Side-chain changes in a nanobody modelled against a DUF4625 protein

The surface covered by the nanobody was a set of strands and adjoining loops on the DUF4625 domain-containing protein of Carboxylicivirga sediminis, where hydrophobic side chains lay among lysines and arginines. All structures and binding outcomes described here come from computation, and none was measured.

Target sequence: MTNPLYPGASAPFTIKAKRLEDGSITAVTNMKSIEAICIHKHTGTEIKKFFYDPTGETKEGYVNFHVPVDKMSITATMSEAETDALEEGTYDMMVVLRYYDARFEGGVRTAKYKALWFTIKKK

Starting nanobody sequence: QVQLQESGGGLVQAGGSLRLSCAASGTILSDHITGWYRQAPGKERELVASIDPFGDTEYADSVKGRFTISRDNAKNTVYLQMNSLKPEDTAVYYCAVEIPEGPGRFEIEPYWGQGTQVTVSS

The predicted pose of the binder on its target:
């Protein structure tokens, strides 16, 4: 699967938090935290890191997501300048969702996903 | 089409062991989170154990130390080894794979097996 992106175009990556037991979408403010790390697939290089904590805490080396007013999604972006500087290849997002769940150690369940963001080709 | 086929359930005495299998077609399990859920009568379905694309596992406190999730990538199969079984482990056990939909968007679509009954007698 590919999602081609020309260098110099901006790119969004939008996340919705779903409770898998019943399929409901929850507001991102109900989460413990959300992280996403953009990774160049071939090299494993971390390109850009995003962090969201509903309490407003920040994480060194991470930037904020955009959170819409309805809080039912959260968006990571790369600017035109950032995409223009990228090497050729596939860029994945490692998404880390932390849910409150009393049945798990520390009251938190962590789910880690890998998802395609985009592919850069240079000519 | 994503298809999940569970097997290995049955009746077992307390203290016994069972091994559940979940064979998948139409998706590569090592690319996704795969998990075992269980549902006892009158209760919500609950996550028991999961394994992610990075090989990291998570267990509910009620099964930690007794159950082990593993994945055989060559067979595209996930297992749940259940040891030291208790009557409270009695439930229908479901395998699920969680697949992100669409590039540049992250919406999870779960695919479920039919379930396999595990009954632990005292």
């Amino acid at each position: 699967m590919t999602n081609p992106l020309y260098p110099g175009a901006s790119a969004p990556f939008t996340i919705k938090a779903k409770r898998l037991e019943d399929g409901s979408i929850t507001a991102v403010t109900n989460m413990k935290s959300i992280e996403a790390i953009c990774i160049h697939k071939h090299t494993g290089t971390e390109i850009k890191k995003f962090f969201y904590d509903p309490t407003g805490e920040t994480k060194e080396g991470y930037v904020n997501f955009h959170v819409p007013v309805d809080k039912m999604s959260i968006t990571a972006t790369m600017s035109e300048a950032e995409t223009d500087a990228l090497e050729e290849g596939t860029y994945d997002m490692m998404v880390v969702l932390r849910y409150y769940d009393a049945r798990f150690e520390g009251g938190v369940r962590t789910a880690k996903y890998k998802a395609l963001w985009f592919t850069i080709k240079k000519k | 089409q994503v298809q999940l086929q569970e097997s290995g359930g049955g009746l077992v005495q307390a203290g016994g062991s069972l091994r559940l299998s979940c064979a998948a077609s139409g998706t590569i399990l090592s690319d996704h989170i795969t998990g075992w859920y269980r549902q006892a009568p009158g209760k919500e379905r609950e996550l028991v154990a999961s394994i992610d694309p990075f090989g990291d596992t998570e267990y509910a406190d009620s099964v930690k130390g007794r159950f082990t999730i593993s994945r055989d990538n060559a067979k595209n199969t996930v297992y749940l080894q259940m040891n030291s079984l208790k009557p409270e482990d009695t439930a229908v056990y479901y395998c699920a794979v969680e697949i992100p939909e669409g590039p540049g968007r992250f919406e999870i679509e779960p695919y479920w097996g039919q379930g396999t009954q595990v009954t632990v007698s005292s």

Residues are numbered sequentially along each chain, not by an antibody scheme. Initially, the binder's CDR3 ran along target residues T14 to K18, forming backbone hydrogen bonds. CDR1 and CDR2 covered target A111 to K114, while the framework reached target R103 to E105. Each variant was made from, and compared with, the best design up to that point, called the baseline.

I33L+F54Y, in CDR1 and CDR2 respectively, was predicted to stabilize the complex and became the baseline. Binder L33 kept the isoleucine's packing on target A111 and Y113 but not on K112. Binder Y54 lay against target M94 and K112, without the phenylalanine's contact with K114, and nearby binder D52 gained a salt bridge to K112. The benefit could not be assigned to either change alone.

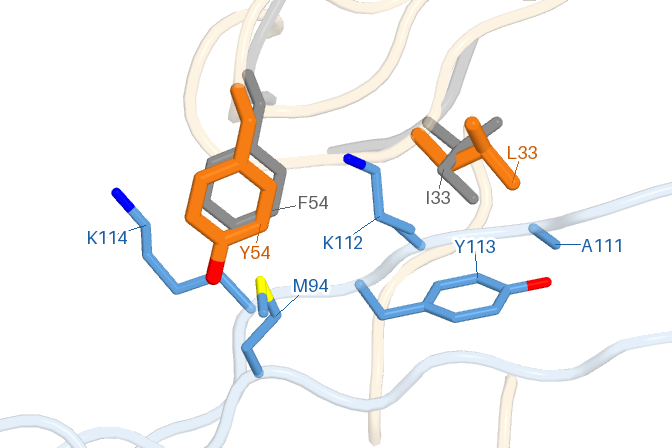
I33L+F54Y beside target M94 and A111 to K114, with old side chains in gray, new ones in orange and target residues in blue. Here and below, any dashes link polar atoms that lie close in one sampled model; only those that persist from model to model count as bonds in the text.

D56L, in CDR2, left predicted affinity about the same and was not kept. The aspartate had packed on target K112 and formed a salt bridge with it, whereas leucine only grazed it. Binder D52 also lost its bridge to that lysine, suggesting that these charge pairs contributed little net stability.

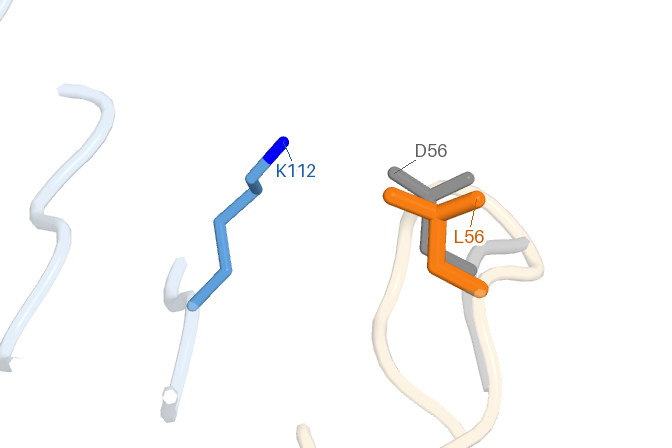
D56L beside target K112.

With E107D, in CDR3, the modelled interaction became much weaker. The glutamate had formed a salt bridge with target K16, but aspartate, one methylene shorter, made only glancing contact with target K16, K18, L97 and Y99. Binder E58 also lost contacts, including its hydrogen bond to the backbone of target T110. Since the charge was conserved, reach probably mattered here.

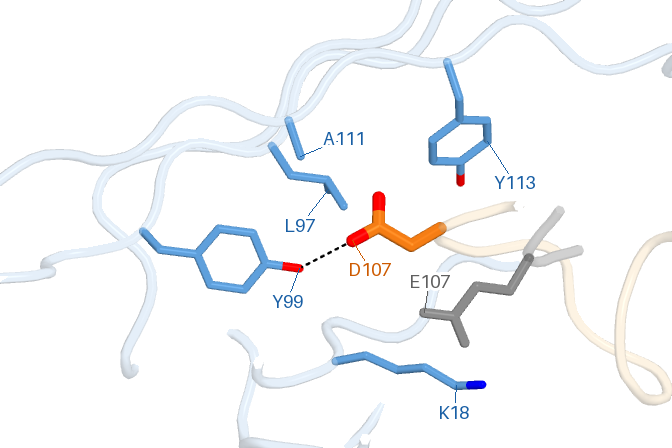
E107D, with the old binder laid onto the new pose, near target K18, L97, Y99, A111 and Y113.

F106S, also in CDR3, was predicted to destabilize the complex severely. The phenylalanine had sat among target F13, I15, V95, L97 and Y113, with its backbone hydrogen-bonded to T14 and K16. No reliable binding arrangement emerged for the serine variant. A small polar side chain presumably left this hydrophobic pocket unfilled.

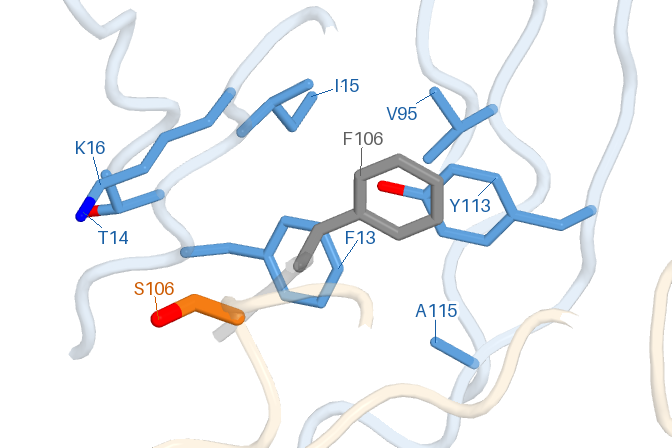
F106S among target F13 to K16, V95, Y113 and A115.

Predicted affinity fell sharply with the CDR3 change E98R. The glutamate had formed a salt bridge with target R109, and had both packed on and hydrogen-bonded to target Y113. With arginine, the binder could not be placed with confidence. A longer, positive side chain beside R109 plausibly introduced repulsion and crowding while removing a hydrogen-bond acceptor.

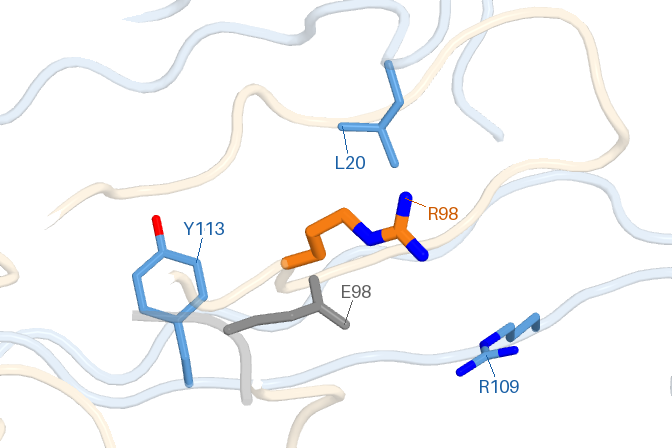
E98R near target L20, R109 and Y113.

D56A made no appreciable difference to the modelled interaction and was set aside. Alanine had no persistent target contact, and the salt bridges from binder positions 52 and 56 to target K112 again disappeared, although binder E107 gained one to target K18. Together with D56L, this suggested that position 56 did not need an acid.

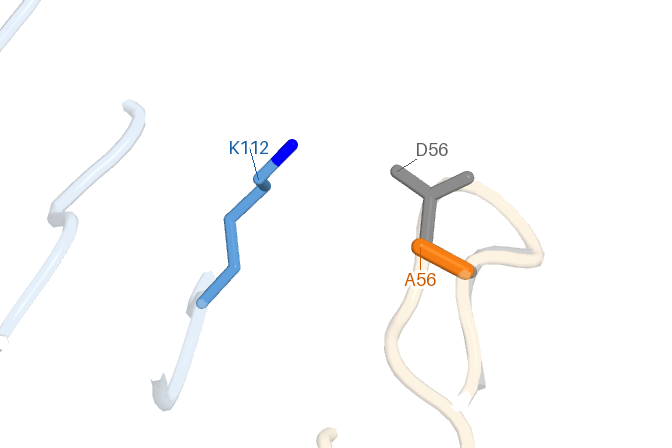
D56A beside target K112.

G104W+R105V, in CDR3, was expected to hurt binding badly. Binder G104 had made backbone hydrogen bonds with target T14 and L116, while binder R105 had only brushed the target. In the variant the binder shifted, both new residues made marginal contact, and the backbone bond from binder F106 to target K16 was lost. Tryptophan may not have fitted where glycine let the backbones meet, but the two changes were not separated.

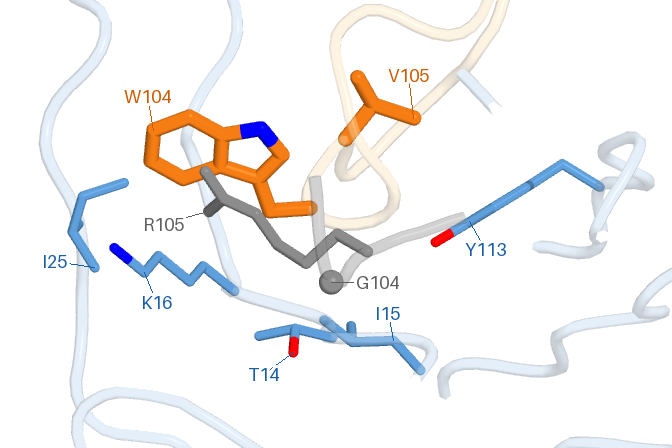
G104W+R105V, with the old binder laid onto the new pose, near target T14, I15, K16, I25 and Y113.

Y54N produced a large drop in predicted affinity. The tyrosine had rested on target M94 and K112, whereas asparagine scarcely reached M94. The neighbouring binder aspartates also lost contacts with K112, though similar losses had been tolerated earlier. The likelier cause was removal of the ring, a broad surface suited to methionine and the aliphatic part of lysine.

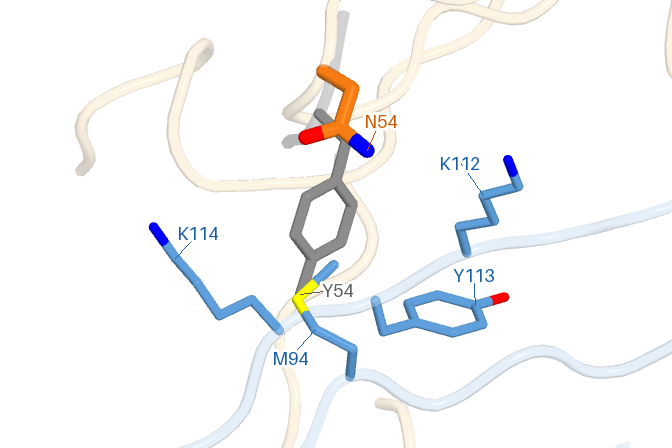
Y54N near target M94, K112, Y113 and K114.

The modelled interaction grew stronger with P110T, in CDR3, and the change was carried into the baseline. Neither proline nor threonine at this binder position touched the target consistently, so the contacts did not explain the gain. Releasing proline's backbone constraint may have helped the loop settle.

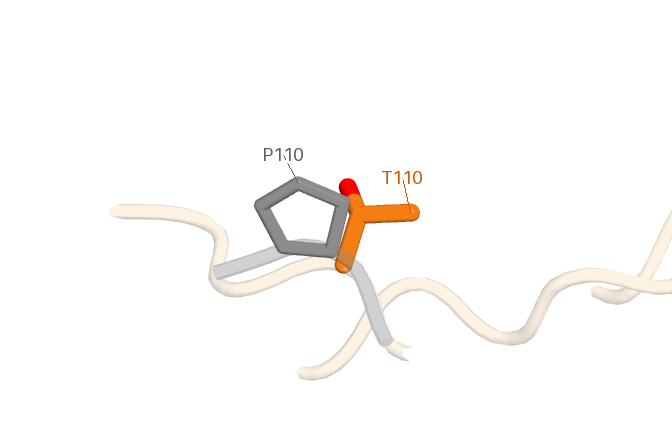
P110T, with no target residue close enough to be drawn.

P53W, in CDR2, was predicted to destabilize the complex. Proline had packed on target Y113 and K114, while tryptophan lay on M94 and K114. Binder D52, Y54 and D56 all lost contacts with target K112, and binder E44 came close to the like-charged target E21. The bulky ring may have displaced its neighbours, or the loop may have depended on proline's rigidity.

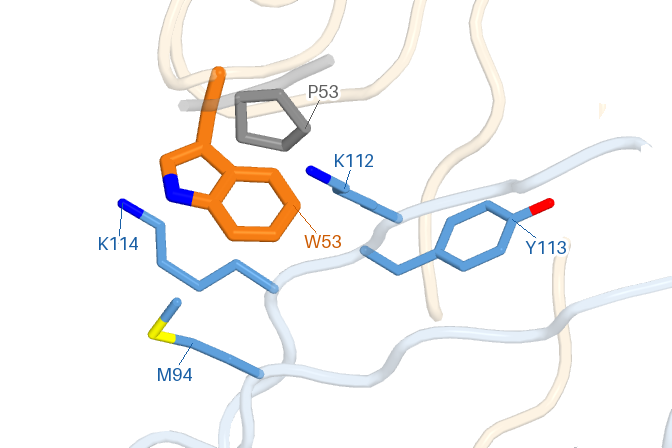
P53W near target M94, K112, Y113 and K114.

Predicted affinity was essentially unchanged by E98D, and the baseline stood. Aspartate preserved both the hydrogen bond and the packing that glutamate made with target Y113. In this baseline, glutamate no longer showed a salt bridge to target R109. Unlike binder position 107, this site appeared to accept either length of acid.

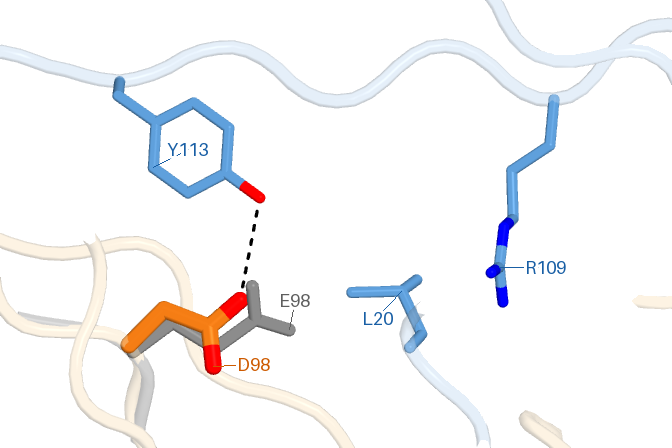
E98D near target L20, R109 and Y113.

D52N+E98D was expected neither to help nor to hurt noticeably, and was not adopted. Binder D98 again held target Y113. In CDR2, N52 kept the aspartate's packing on target K112 without the salt bridge, and binder D56 no longer packed on that lysine. As E98D alone had been neutral, the charge at position 52 appeared dispensable.

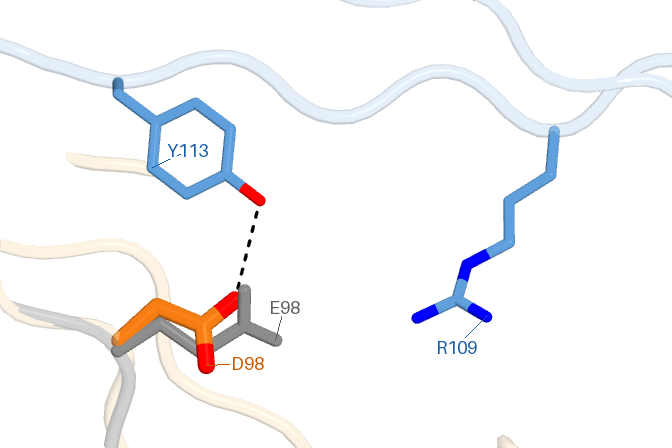
E98D, from the D52N+E98D variant, near target R109 and Y113.

For E98Y+P100W, both in CDR3, the modelled interaction weakened greatly. Binder E98 had engaged target Y113 and binder P100 had rested on target A115, but the variant yielded no dependable model of the complex. Two large rings may have overcrowded this face, and the acid at position 98 was also gone. Their individual effects remained unresolved.

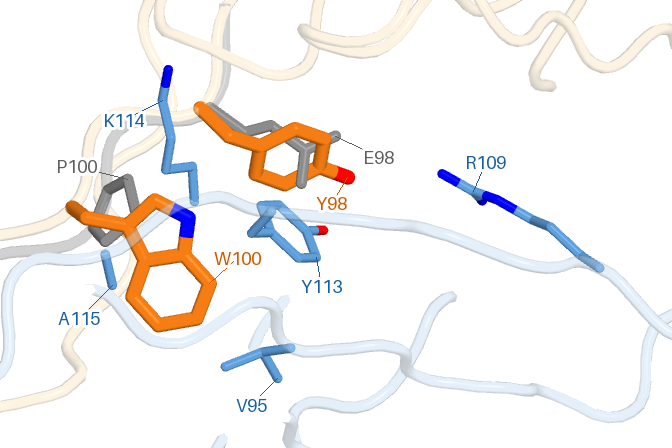
E98Y+P100W, laid onto the earlier design's pose, near target V95, R109 and Y113 to A115.

F106L raised predicted affinity and gave a new baseline. Leucine retained the packing on target F13, I15, V95 and Y113 and the backbone bonds to T14 and K16, but did not reach L97. A few contacts elsewhere lapsed, including the salt bridge from binder E46 to target R103, so added contacts did not account for the gain. The branched hydrophobic side chain may simply have fitted the pocket with less strain.

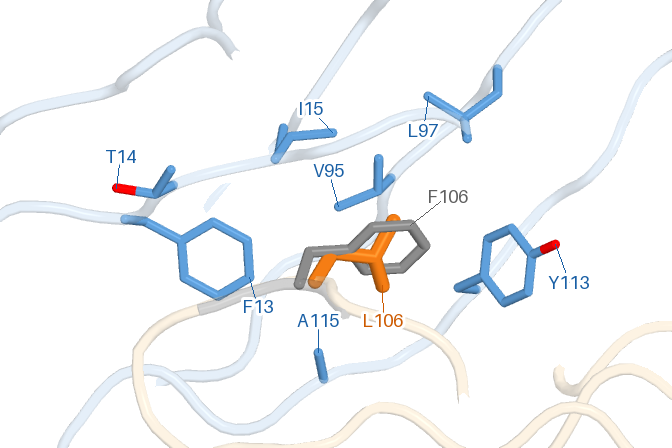
F106L among target F13, T14, I15, V95, L97, Y113 and A115.

P53Y+L106T was expected to hurt binding. Binder Y53 spread over target M94 and K112 to K114, where proline had touched only K114, but binder Y54 lost its own packing there. Binder T106 still met target F13 and V95 but lacked leucine's contacts with I15 and Y113. Either displacement of Y54 or a poorly filled pocket could have been responsible, in line with P53W and F106S.

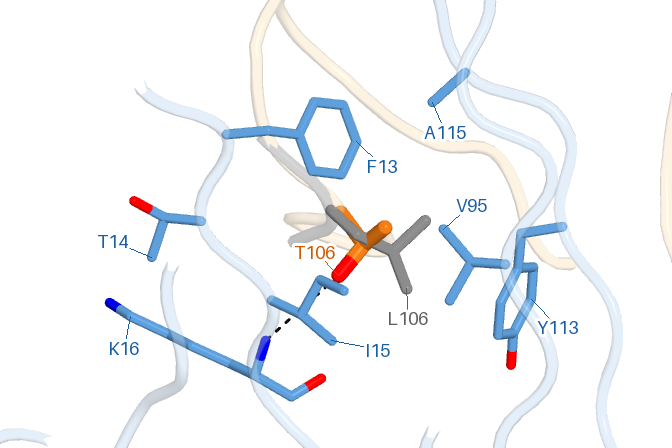
L106T, from the P53Y+L106T variant, among target F13 to K16, V95, Y113 and A115.

L33E+Y54E was predicted to destabilize the complex markedly. Binder E33 kept leucine's packing on target A111 and Y113, adding a salt bridge to R109 and a hydrogen bond to the backbone of K112. Binder E54 formed a salt bridge with target K112 but gave up the tyrosine's packing on M94, K112 and K114. The new charge pairs apparently could not repay the lost ring or the cost of stripping water from the acids, although neither change was tested alone.

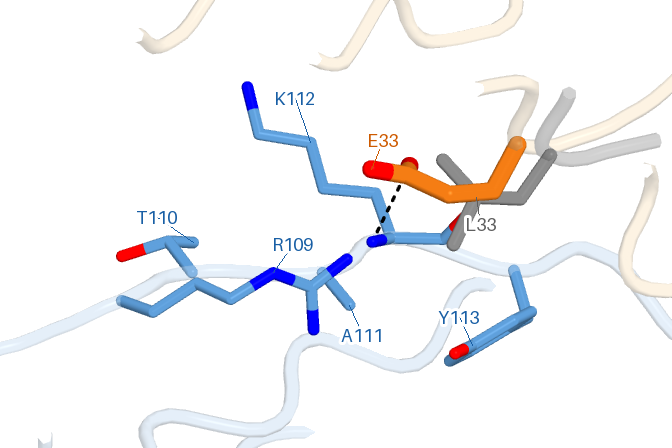
L33E, from the L33E+Y54E variant, near target R109 to Y113.

The best design overall carried I33L+F54Y+F106L+P110T. Its modelled interaction was much stronger than that of the starting nanobody, and its interface was predicted with confidence.

Final nanobody sequence: QVQLQESGGGLVQAGGSLRLSCAASGTILSDHLTGWYRQAPGKERELVASIDPYGDTEYADSVKGRFTISRDNAKNTVYLQMNSLKPEDTAVYYCAVEIPEGPGRLEIETYWGQGTQVTVSS

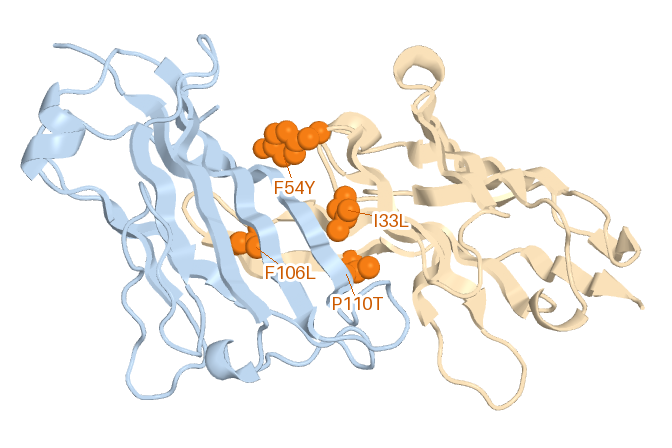
The whole final complex, with the target in pale blue, the binder in pale orange and side chains that differ from the start as orange spheres.

Overall, the predictions favored a binder whose CDR3 backbone paired with target T14 to K18, with a hydrophobic side chain at position 106 filling the pocket of target F13, I15, V95 and Y113. Leucine was preferred there to phenylalanine. They also favored glutamate at binder position 107 to reach target K16, either acid at 98 to engage target Y113, and an aromatic ring at 54 over target M94 and K112. Leucine at binder position 33, proline at 53 and glycine at 104 belonged to the preferred design, as did threonine at 110, away from the interface. Framework contacts around target F104 persisted, but those binder residues were never varied.

The predictions disfavored small polar residues at binder position 106, a shorter acid at 107, arginine at 98, loss of the ring at 54, and variants that placed large aromatics at 53, 98, 100 or 104, although most of those came in pairs of changes. Salt bridges from binder positions 52 and 56 to target K112 appeared optional. Despite the target's many positive charges, extra acids were not predicted to substitute for close hydrophobic packing.